# Editing a minibinder against bacterial Ribonuclease N

Target, bacterial Ribonuclease N: MGASLSLGLVPDSAQARRSTPQDTELSSPSGLAVAPLSSLPRQAQDVYGRIHQGGPFRYDKDGTVFFNRERALPRQPRGFYREYTVPTPGSRDRGARRIVCGGHELRQPETCFYTEDHYQSFLTIDPRR

Starting binder: QSLRELFEEFYEAMKRAQEGKPDPDDNGPTRAELEEYRRELEAEGELSDENRVYLAAVRLVLQ

This is the structural model for those sequences.
């Protein structure tokens, strides 16, 4: 269960045999690496919870369609993905941290991803850990 | 959310992206990307409802 983000502090074991990088690393349906929700910055964990509550959100772009222009995320019908800002402490602007969730119900996304480089790379969020 | 509301969201975001003021927080598609997406969607056999609505918005913006 490796991610480019800080490691989570809650010991929810990796199911690693998984070996995969990987395995389970790091395989997910998206083909992207997986990170436990608990391993992400606190602000990301807070925003994840707010998504399931329908807000409130701080920025006008929060909850708007994410167009997946560069196809970094799995191909889905247009409008499947929505973006949300993850605050960066001390930043004067929105920063580069985002959560993107996809699904058919805004408060019950089927999958969510985390980026800290303004959509250039993503990790799949595993909310069970 | 209705398909009509989704169409309007696509259209407004695409129009804003076409109006040319660079804003790193605006993440809508460029005109070149819209042209590519139109070609891809027109070449598919059957479209989901969402993709059909997206294609309609793209066509209106590019017209």

Every structure and effect described here came from a computational prediction of the interface, not from measurement.

## Design 1: F10H/D25W/E44Y

In the starting binder, the first baseline, F10 rested against target V65, F67, R78 and G79. Binder D25 formed salt bridges with target R94 and R98, as did E44 with target R75.

Replacing all three was predicted to destabilize the complex severely, and no reliable pose emerged. Losing a hydrophobic ring and two acids on an arginine-rich surface was a plausible cause.

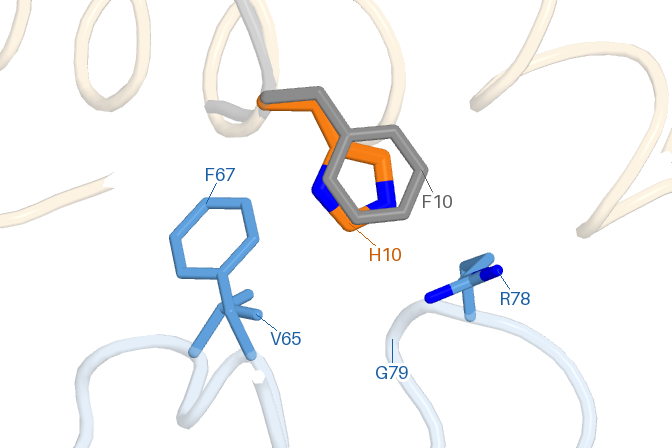
F10H overlaid on the earlier pose beside target V65, F67, R78 and G79, with the old side chain gray, the new one orange and target residues blue. Here and below, any dashes link polar atoms that lie close in one sampled model; the discussion ignores those that don't recur across predictions.

## Design 2: D26Q/N27K

In the binder's loop, D26 paired with target K61, while N27 only grazed several target residues, including K61, F66 and R69.

The design ranked far lower and could not be placed with confidence. Removing an acid and adding a lysine may have made the loop too positive for its basic neighbours.

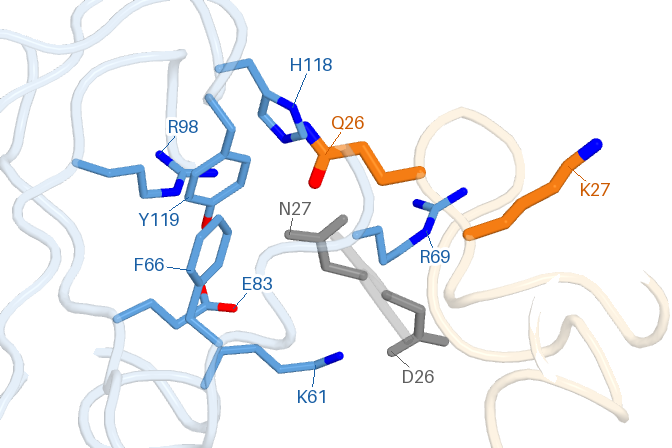
D26Q/N27K overlaid on the earlier pose near target K61, F66, R69 and E83.

## Design 3: R16A/P24V/N27T

Binder R16, in helix 1, lay near the like charge of target K61. In the loop, P24 brushed target H118, and N27 made only light contacts.

The modelled interaction became much weaker, with no dependable pose. These sparse contacts did not explain the loss, though the loop's shape may have changed.

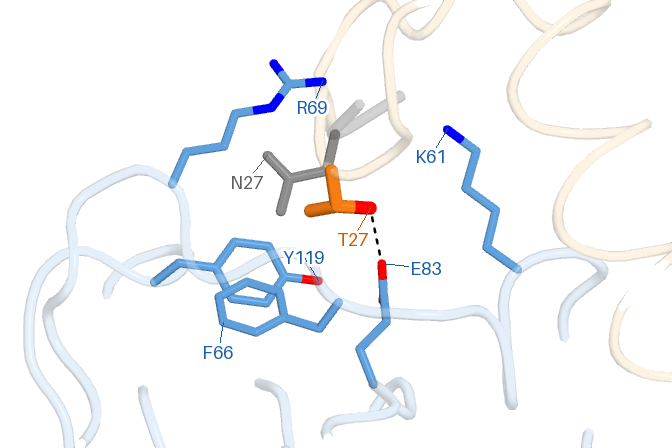
N27T with target K61, F66, R69, E83 and Y119.

## Design 4: A13R/Y37D/N51D

Each binder helix received one edit. A13 had packed against target F67, while Y37 and N51 had hydrogen-bonded to the backbones of target R69 and R78, respectively.

Together the edits were predicted to stabilize the complex greatly, and this design became the baseline. Binder R13 kept the F67 contact and hydrogen-bonded to the target's V65 backbone, despite lying near target K61. D37 formed salt bridges with target R69 and R78, and D51 kept its backbone bond while adding packing against target P77. Binder E36 lost its bridge to target R71. Better charge matching and the added bond to V65 probably helped, but no edit was tested alone.

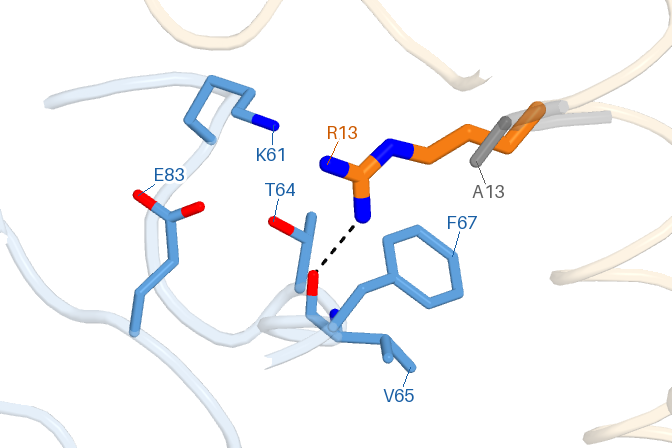
A13R with target K61, T64, V65, F67 and E83.

## Design 5: E9A/L41Q

Binder E9, in helix 1, packed against target V65, hydrogen-bonded to its backbone and paired with target R82. L41, in helix 2, leaned on target R78.

This pair ranked lower than the baseline. A9 and Q41 hardly reached those partners, and binder D51 lost its backbone bond. Binder R13 gained a salt bridge to target E83, apparently too little to compensate.

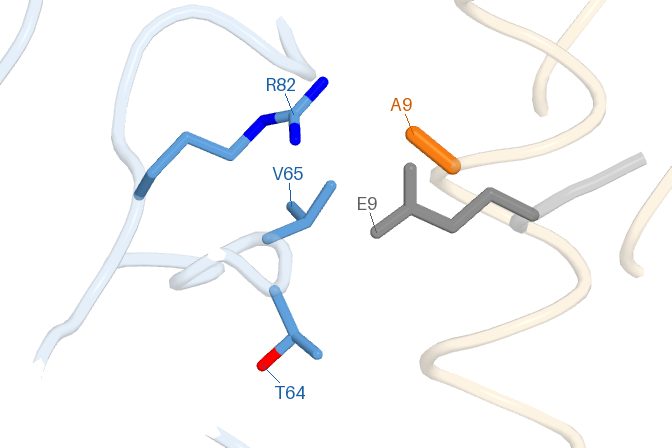
E9A with target T64, V65 and R82.

## Design 6: E33W/D37Q/L41D

Along binder helix 2, E33 formed a salt bridge with target R69, D37 bridged to target R69 and R78, and L41 packed against the latter.

The edits were predicted to be harmful. W33 still lay against target R69 but could not pair with its charge. Q37 hydrogen-bonded to target R78, and D41 took over that salt bridge. Leaving R69 without either acid likely contributed, as may the loss of packing between binder F10 and target F67.

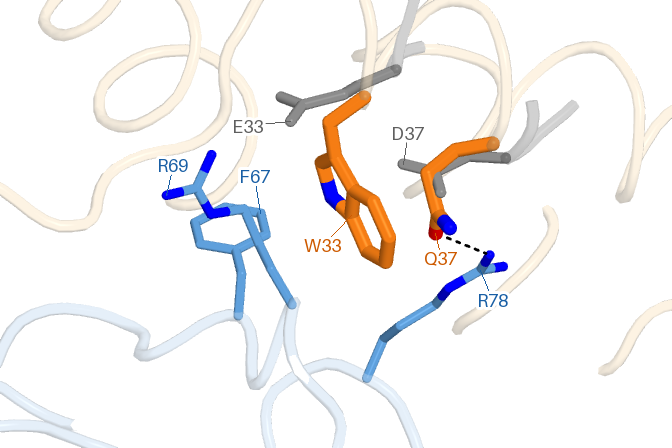
E33W/D37Q with target F67, R69 and R78.

## Design 7: Q1F/F10L/E33A

Q1, at the binder's N-terminus, hydrogen-bonded to target R82. F10 spanned target V65, F67, R78 and G79, and E33 paired with target R69.

A much weaker modelled interaction followed. F1 made only glancing contacts, and A33 made no consistent ones. L10 retained target V65 and F67 but no longer reached R78 or G79. Leucine may have been too small for this patch, although two polar links disappeared at the same time.

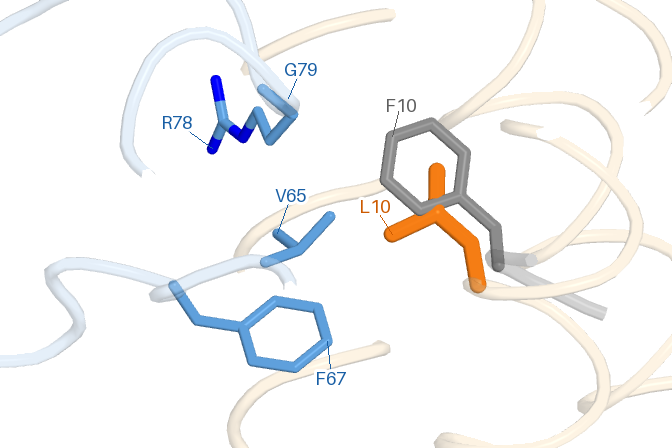
F10L with target V65, F67, R78 and G79.

## Design 8: R13F/D26N

Binder R13 touched target F67 and bonded to the target's V65 backbone, while D26 paired with target K61.

The changes were predicted to destabilize the complex. F13 preserved the packing, but its ring could not supply the hydrogen bond. N26 exchanged the salt bridge for a hydrogen bond to target E83. These losses seemingly outweighed any relief from removing a positive charge near K61.

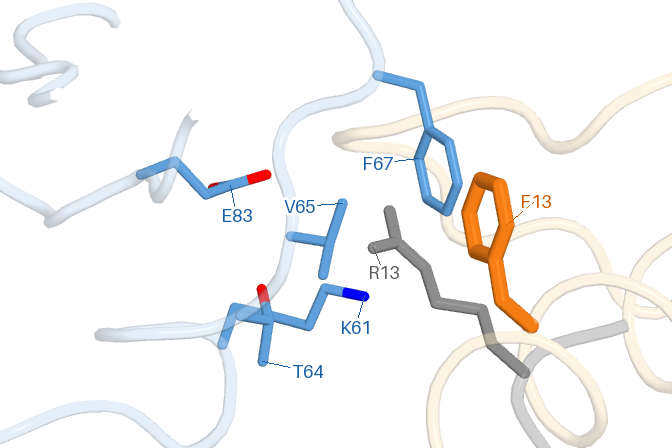
R13F with target K61, T64, V65, F67 and E83.

## Design 9: E9W/E44Y

Binder E9 engaged target V65 and R82, whereas loop residue E44 only skimmed target R75 in this baseline.

With aromatics at both positions, the design ranked far lower and had no trustworthy pose. Tryptophan, like alanine earlier, could not reproduce the salt bridge of E9, a possible explanation that did not exclude a cost from E44Y.

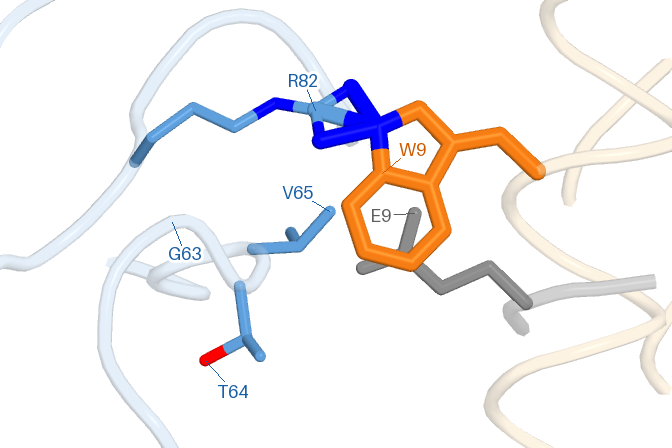
E9W with target G63, T64, V65 and R82.

## Design 10: S48F/Y54A

Binder loop residue S48 sat against target P77, and Y54, in helix 3, lay on target F67 and R78.

The pair was predicted to be very harmful, leaving the binder's placement uncertain. Alanine probably removed a broad surface suited to both a phenyl ring and an arginine, and the bulk of F48 may also have crowded the target.

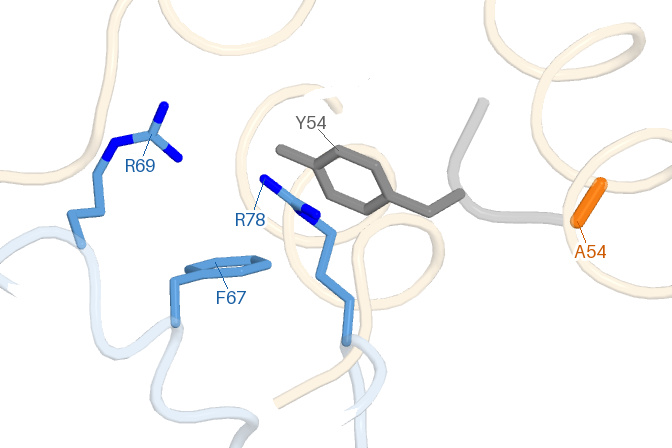
Y54A overlaid on the earlier pose near target F67, R69 and R78.

## Design 11: D25L/D37E

Binder D25 packed and formed a salt bridge with target R94, while D37 paired with target R69 and R78.

The modelled interaction weakened sharply. L25 packed against target D93 and H118 and made hydrogen bonds through its backbone, but the salt bridge was gone. E37 held target R69 and lost R78. The new packing apparently could not replace those charge pairs, and the acid's length may have mattered at position 37.

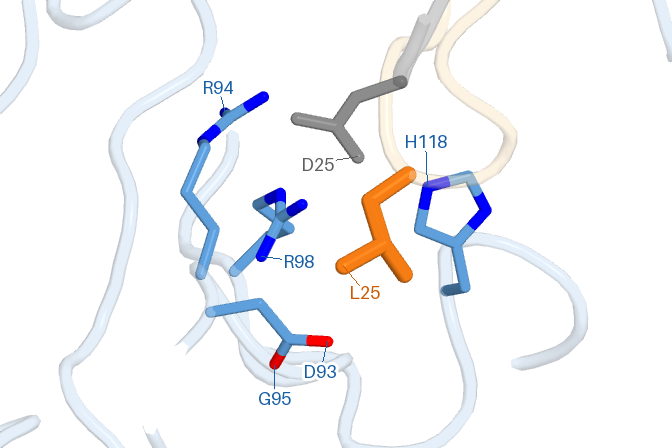
D25L with target D93, R94, G95, R98 and H118.

## Design 12: F10Y/Y54D

The rings of binder F10 and Y54 both contacted target F67 and R78.

This design fell far below the baseline in rank, with no convincing pose. Although an aspartate might seem suited to target R78, it lacked tyrosine's packing surface. The added hydroxyl at binder position 10 might also have been hard to accommodate.

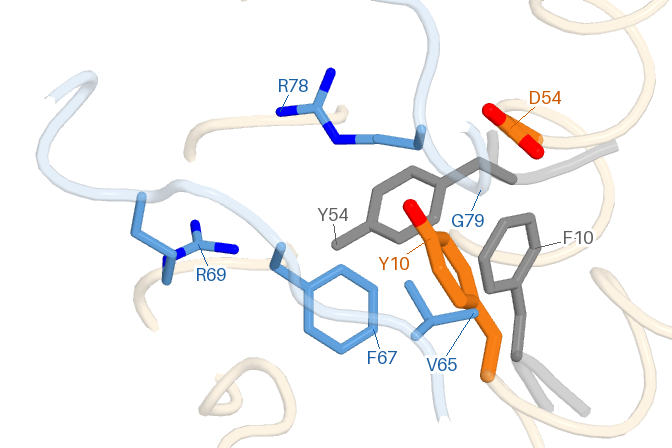
F10Y/Y54D overlaid on the earlier pose near target V65, F67, R69, R78 and G79.

## Design 13: E9L/E33Q/Y54W

Binder E9 and E33 paired with target R82 and R69, respectively, and Y54 covered target F67 and R78.

A large destabilization was predicted, and new contacts could not be assigned reliably. Losing two acids could have accounted for it, so the tolerance for a larger ring at position 54 remained unknown.

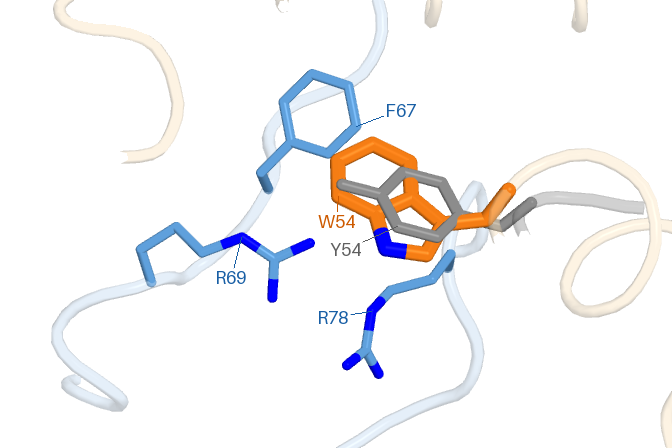
Y54W with target F67, R69 and R78.

## Design 14: F10R/D51L/Y54M

All three binder residues met target R78, F10 and Y54 through packing and D51 through a hydrogen bond to its backbone.

The combination was predicted to be highly harmful and gave no settled pose. Removing both rings while bringing a positive charge toward that arginine probably disrupted the patch.

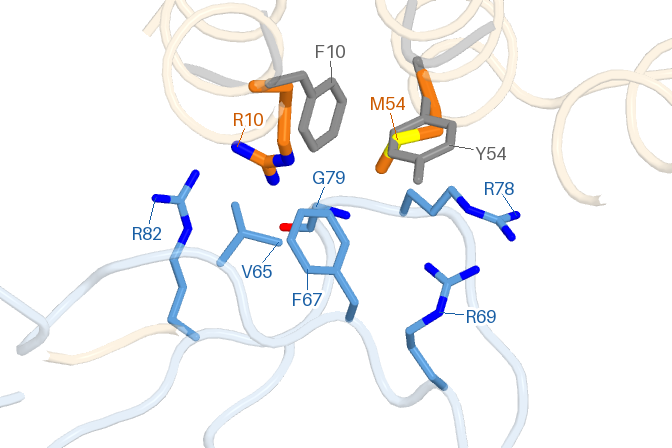
F10R/Y54M overlaid on the earlier pose near target V65, F67, R78 and R82.

## Design 15: E33D/E36R

In the baseline, still design 4, binder E33 packed and paired with target R69. E36, a helical turn away, had no consistent target partner.

The modelled interaction grew stronger, and both edits were carried forward. D33 kept both contacts, while R36 hydrogen-bonded to the target's R69 backbone and packed against target R71 despite their like charges. Binder D37 switched a salt bridge from target R69 to R71, perhaps easing that repulsion. Binder N27 gained packing on target F66, and D26 lost its bridge to target K61. Arginine's reach may have helped, though the shorter acid could have shared the credit.

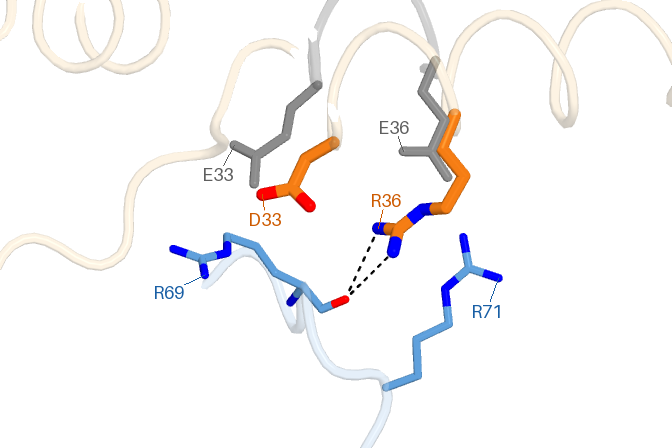
E33D/E36R with target R69 and R71.

## Design 16: G28V/E50P

Binder loop residue G28 hydrogen-bonded through its backbone to target R69. E50, early in helix 3, lightly touched target P77 and R78.

The design ranked higher and became the baseline. V28 lost the hydrogen bond, but P50 packed against target P77. Binder D25 gained a backbone bond to target H118, and D26 regained target K61 while approaching the like charge of target E83. Proline often suits the start of a helix, and either its packing or a shift in the loop could have explained the gain.

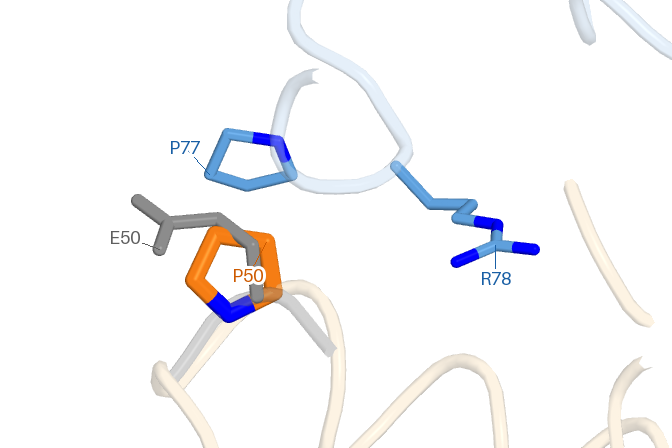
E50P with target P77 and R78.

## The final design and what the predictions favored

Design 16 was the best overall, carrying A13R/G28V/E33D/E36R/Y37D/E50P/N51D and ranking far higher than the start.

Final binder: QSLRELFEEFYERMKRAQEGKPDPDDNVPTRADLERDRRELEAEGELSDPDRVYLAAVRLVLQ

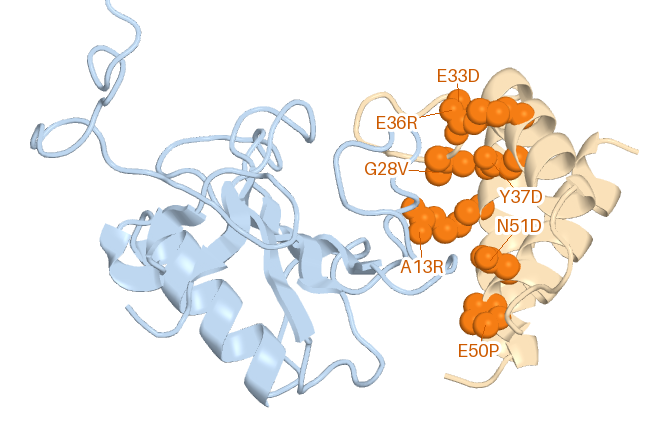
The final complex, with the target pale blue, the binder pale orange and side chains that differ from the start as orange spheres.

Because edits always came in groups, preferences at single positions remained inferences. The predictions favored an aromatic centre, with binder F10 and Y54 against target F67 and R78. Around it they favored acids facing basic target residues: E9 for target R82, D25 for target R94 and R98, D26 for target K61, D33 for target R69, and D37 for target R71 and R78.

Binder arginines fitted at positions 13 and 36, where they combined packing with hydrogen bonds to the target's backbone, and the compact P50 and D51 suited target P77. The predictions disfavored designs that replaced either central ring, exchanged salt-bridging acids for neutral or bulky side chains, or altered the binder's loop at N27.